Client: My target is an HNH nuclease domain-containing protein from Bacillaceae, possibly just one domain of it.

Target sequence: MIGKYYPYSKEAQLYQNRKRTKNKNFSMAVKLAIFERDRYRCVKCGSHLIDSVPHHITYKSQGGQGTKRNGATTCRRCHDWAHHKCQGPYGEPSSEGRKWFEDWRDRMLDEAGNLK

Starting minibinder: SSSLAERLVRNFLEYAREVYEERGAPFNPEKAERYLQQKKEEAKAEAGDDDDDDDDRIMEVLIEAFKVLIQ

Where does the binder sit?

Consultant: Its first and third helices cover the target's helical residues M28, K31, L32, F35 and E36, and loop residues including Y40, H48 and S52. All structures and outcomes here are computed predictions, not measurements.

Client: Take the best design so far as the template. Is the variant with binder mutations R7K and L8Y predicted to bind more strongly?

Consultant: No, far more weakly, so the template stays. In helix 1, R7 forms a salt bridge with target E36, and L8 rests on target L32 and Y40. The variant has no reliable placement, and neither mutation can be blamed alone.

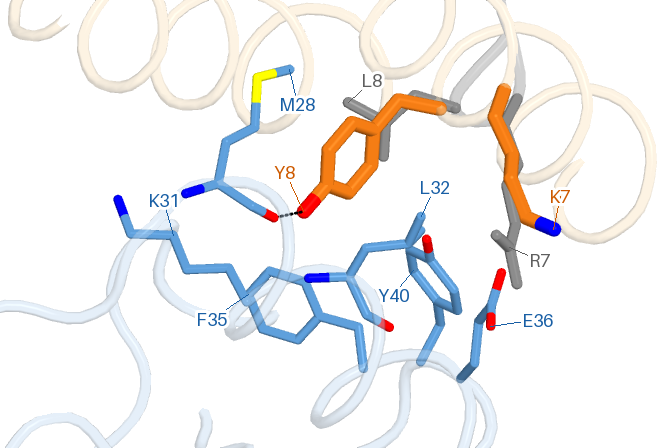
L8Y and R7K near target L32, E36 and Y40, with old side chains gray, new ones orange and target residues blue. The close-ups each come from a single predicted structure, whose polar contacts are dashed; the text goes by what most predictions agree on, which may be fewer bonds.

Client: How does N11Q with M59F stack up against the template?

Consultant: Ahead in predicted binding, so both carry forward. Q11 stays against target Y40 but lacks N11's hydrogen bonds. In helix 3, F59 keeps target M28 and F35 and trades K31 for L32. An aromatic ring plausibly suits that hydrophobic patch, though its contribution isn't isolated.

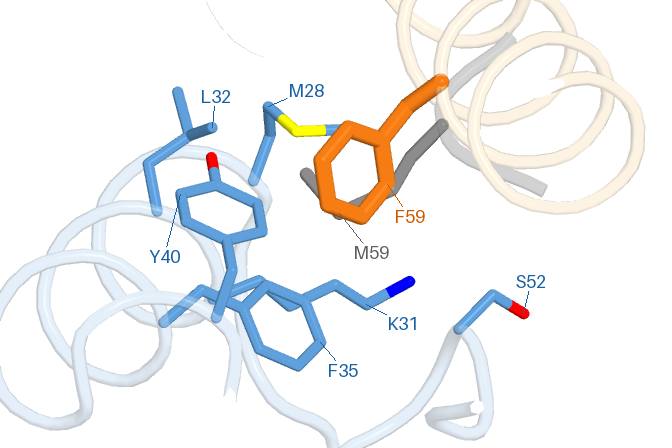
M59F beside target M28, K31, L32 and F35.

Client: Does binding get worse or better with R7E?

Consultant: Much worse, the prediction says, so R7 stays. Its salt bridge to target E36 gives way to two neighboring negative charges, which probably repel.

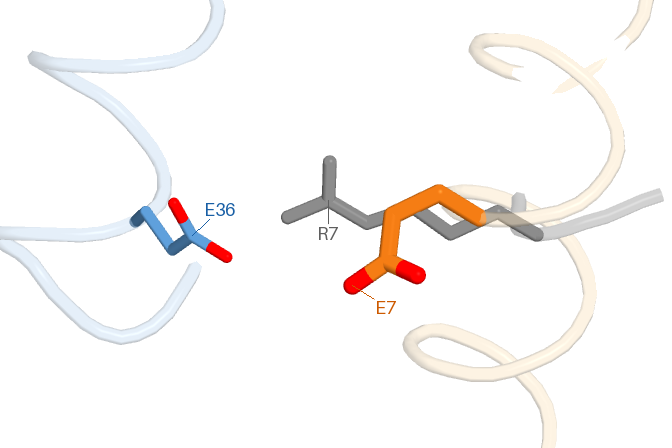
R7E beside target E36.

Client: Rate Q11V, D56L and F59W together: helps, hurts, or neutral?

Consultant: Hurts predicted binding badly. The template has Q11 on target Y40, D56 paired with target K31, and F59 on the hydrophobic patch. Lost polar groups or added bulk could matter, but no dependable complex emerges to tell us.

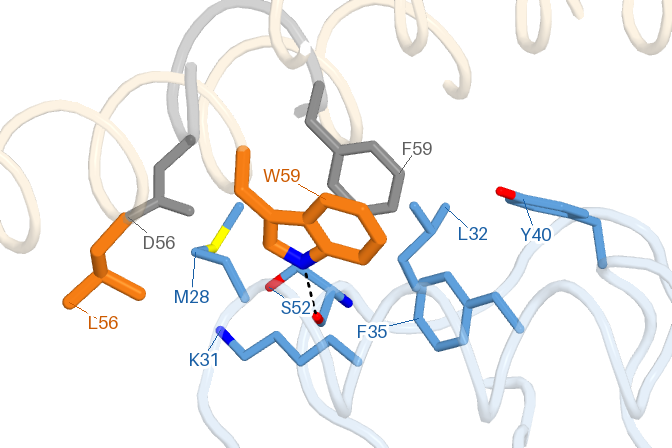
F59W and D56L near target M28, K31, L32 and F35.

Client: Is A5L with D56N predicted to bind more strongly?

Consultant: No, it appears weaker. Binder position 5 makes no lasting contact either way, while N56 replaces the salt bridge to target K31 with a hydrogen bond. The two effects can't be separated here.

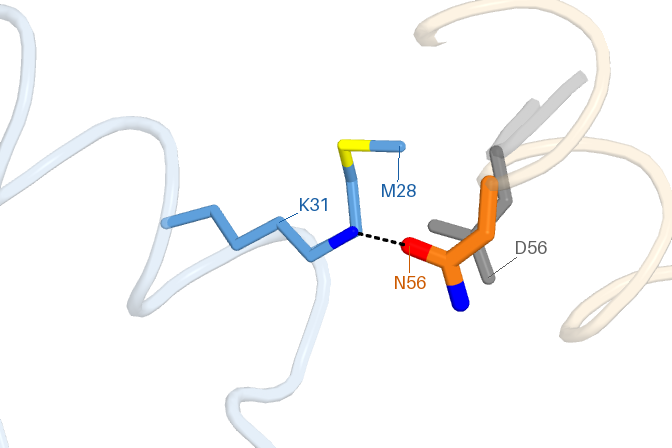
D56N beside target M28 and K31.

Client: How does K67A compare with the template?

Consultant: Behind it, as modelled. In helix 3, K67 lies against target L49 and hydrogen-bonds to the backbone of target I50. Alanine only grazes L49 and cannot make that side-chain bond, which likely explains the drop.

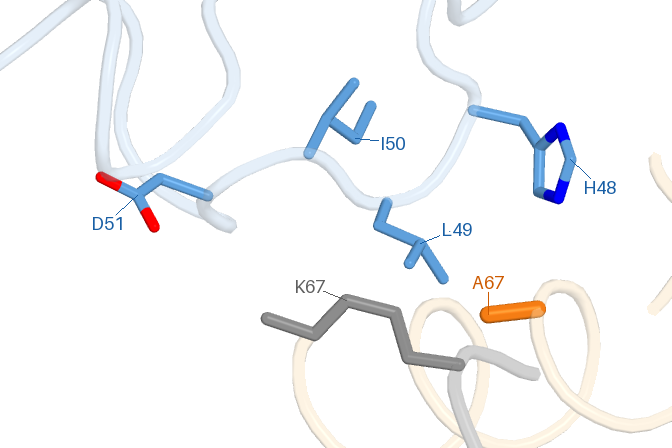
K67A beside target L49 and I50.

Client: Is binding worse or better with D56N and F66Y?

Consultant: Better, by prediction, and both join the template. N56 again hydrogen-bonds to target K31, while Y66 only brushes target H48, where F66 packed. Binder Q11 and E60 gain hydrogen bonds to target E36 and S52, respectively, so the benefit may be indirect.

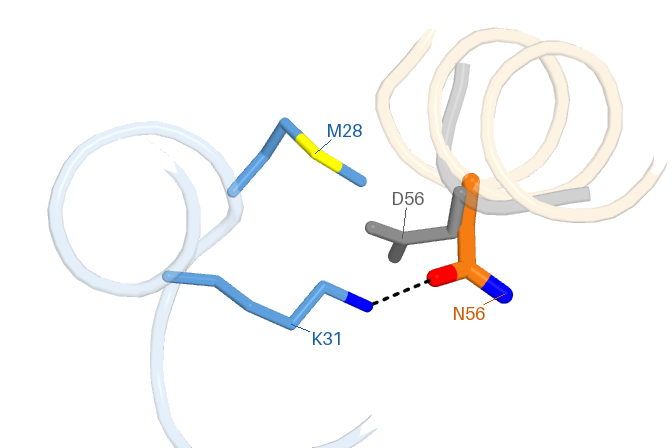
D56N near target M28 and K31.

Client: Does F12Y with Y15W help, hurt, or do neither?

Consultant: It hurts greatly in the prediction. In helix 1, F12 and Y15 both lean on target Y40, and Y15 also meets target R39. Larger side chains might crowd that loop, but there is no trustworthy pose to check.

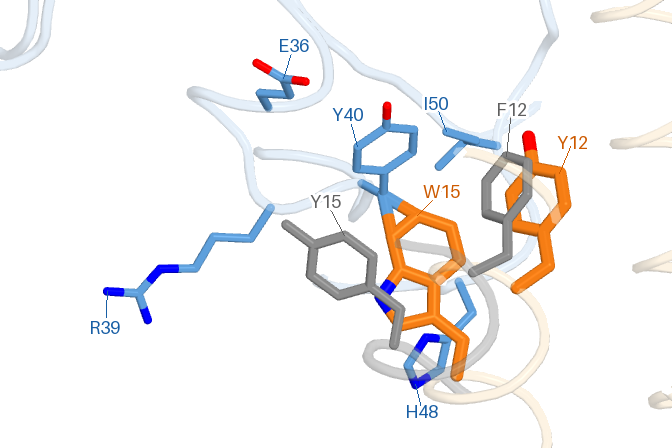
Y15W and F12Y near target R39 and Y40.

Client: Are Y15F, F59L and I63K together predicted to strengthen binding?

Consultant: No, it appears far weaker, and the binder shifts. F15 leaves target R39 for R41 and H48, keeping Y40. L59 retains only target S52. Binder position 63 goes from packing against target I50 and S52 to touching L49 and bonding to I50's backbone. Losing the ring's hydrophobic contacts is one plausible cause.

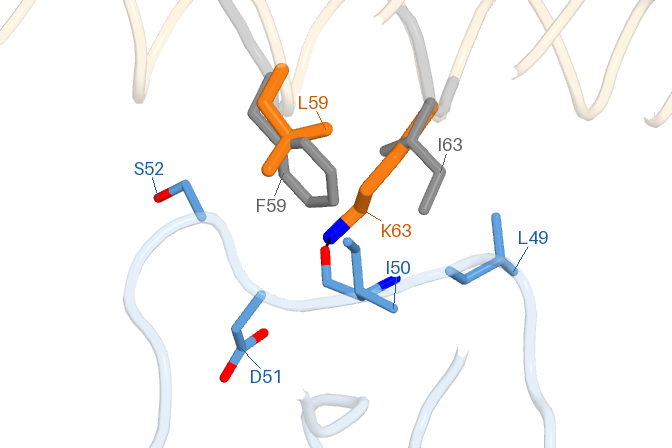
F59L and I63K near target L49, I50 and S52, with the old binder laid onto the new pose.

Client: How does R7N with K67Y stack up?

Consultant: Far behind in predicted binding, with no convincing docked arrangement. The mutations remove the side chains that bond to target E36 and the I50 backbone, and either loss could contribute.

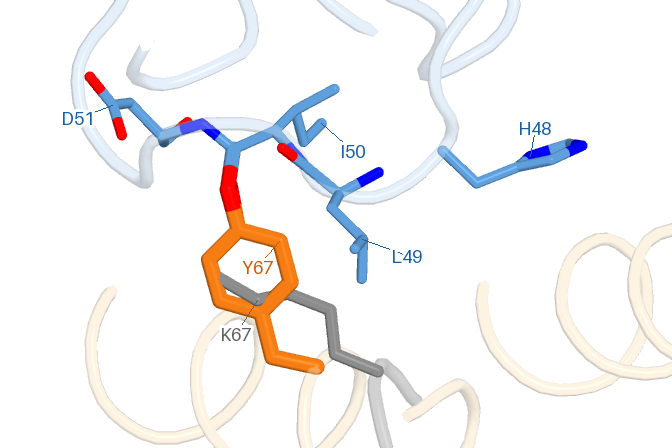
K67Y beside target L49 and I50.

Client: Does binding get worse or better with Y15F and E18D?

Consultant: Worse, as computed. F15 keeps target Y40 but loses R39, and the shorter D18 loses E18's salt bridge to that same arginine, suggesting that reach matters as well as charge. Binder R7's bridge to target E36 also disappears.

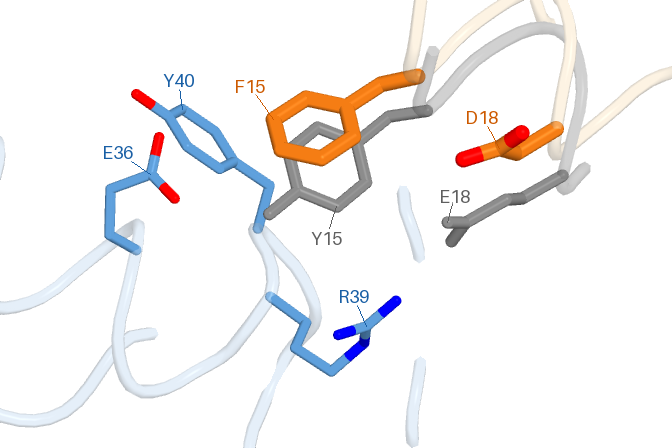
Y15F and E18D near target E36, R39 and Y40.

Client: Rate A5L alone: helps, hurts, or neutral?

Consultant: Hurts predicted binding severely. Unlike alanine, L5 reaches target M28, but binder N56 loses that contact and Q11 loses its hydrogen bond to target E36. These trades don't readily explain so large a drop.

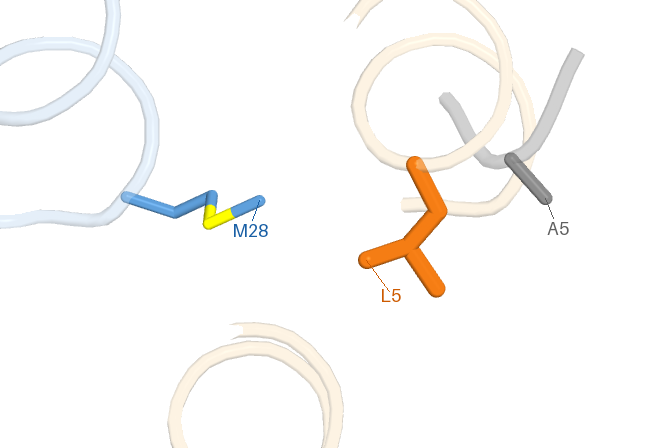
A5L beside target M28.

Client: Is the L8S, Y15F and K67A variant predicted to bind more strongly?

Consultant: No, much more weakly. S8 hydrogen-bonds to target Y40, which L8 only skimmed, and F15 exchanges target R39 for H48. A67 gives up the bond to target I50, and binder F59 loses target L32. The new bond apparently cannot offset the losses.

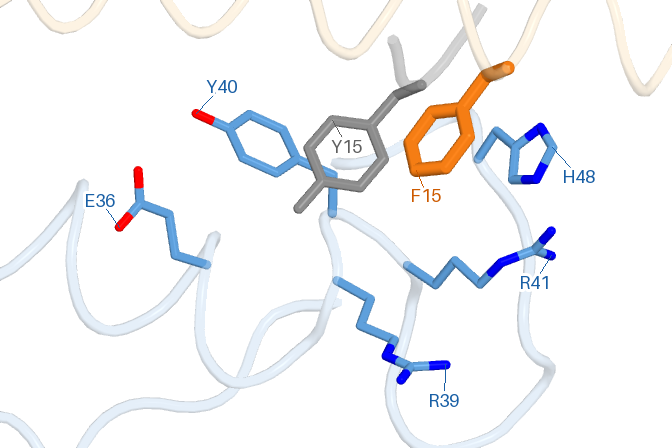
Y15F near target R39, Y40 and H48.

Client: Where does the variant with F12I, Y15Q and P29A stand?

Consultant: Ahead in the predictions, and it becomes the template. I12 loses steady contact with target Y40, while Q15 keeps Y40 but not R39. Binder position 29, in helix 2, has no steady contact before or after. Binder L4 gains target M28 and A29, and R7 gains target L32, so helix 1 may sit better, though no single mutation earns the credit.

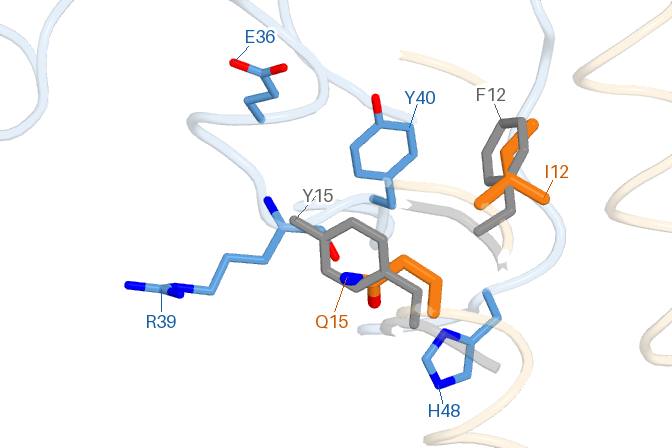
Y15Q and F12I near target R39 and Y40.

Client: On this template, is binding worse or better with A5L?

Consultant: Better, by prediction, so it is kept. A5 hardly reaches target M28, whereas L5 packs against it, and binder I12 now meets target Y40. The same mutation hurt before, so the three intervening changes probably let the helix accommodate leucine.

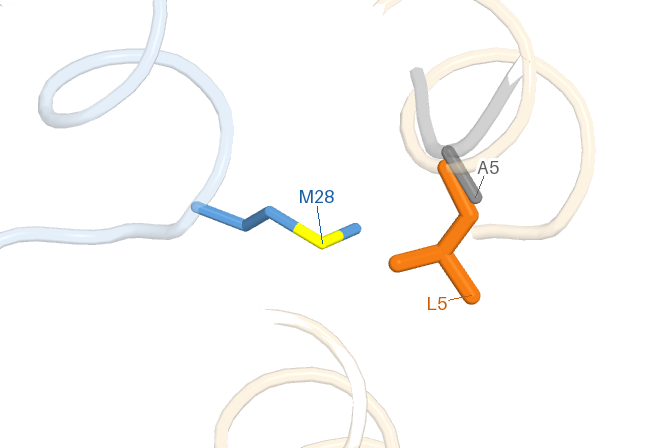
A5L next to target M28.

Client: Rate Q15R: helps, hurts, or neutral?

Consultant: Neutral for predicted binding, so Q15 stays. Both side chains rest on target Y40. Arginine brings a like charge near target R39, with no evident net cost.

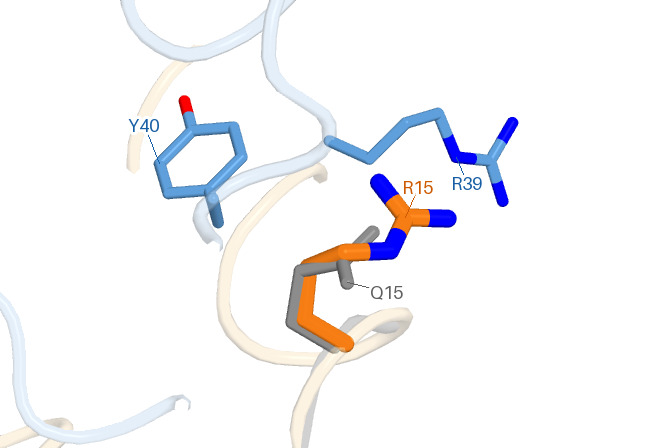
Q15R beside target R39 and Y40.

Client: Which design is best overall?

Consultant: The one carrying A5L, N11Q, F12I, Y15Q, P29A, D56N, M59F and F66Y. It is predicted to bind far better than the start, with a confidently modelled interface.

Final sequence: SSSLLERLVRQILEQAREVYEERGAPFNAEKAERYLQQKKEEAKAEAGDDDDDDDNRIFEVLIEAYKVLIQ

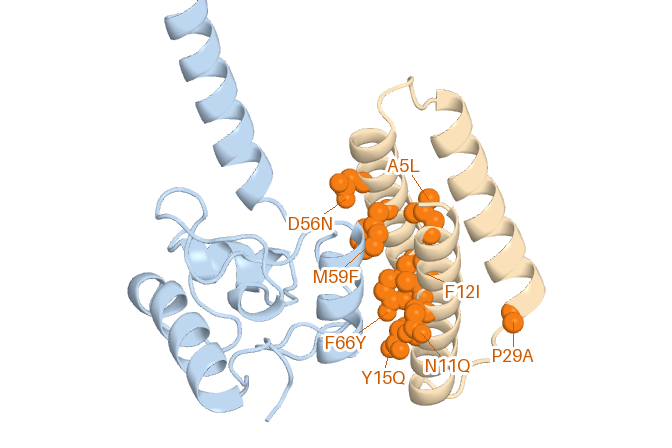
The whole final complex, with the target pale blue, the binder pale orange and side chains that differ from the start as orange spheres.

Client: What does this target want from a binder?

Consultant: The predictions favor hydrophobic cover for target M28, L32 and F35, supplied by binder L4, L5, L8 and F59. Around it, they favor R7 pairing with target E36 and K67 reaching the backbone of target I50, both supported by single mutations.

In the best design, binder Q11, I12 and Q15 meet target Y40 without needing aromatic rings. N56 offers a polar group to target K31, E22 pairs with target R41, and I63 rests on target F35 and S52.

The predictions argue against an acid at binder position 7 or alanine at 67. Less certainly, since these came in combinations, they disfavor replacing L8 or F59, enlarging the rings at 12 and 15, shortening E18, or putting lysine at 63. Leucine at 5 is favored only once F12I, Y15Q and P29A are in place, so avoid assuming that an extra contact with target M28 helps on every template.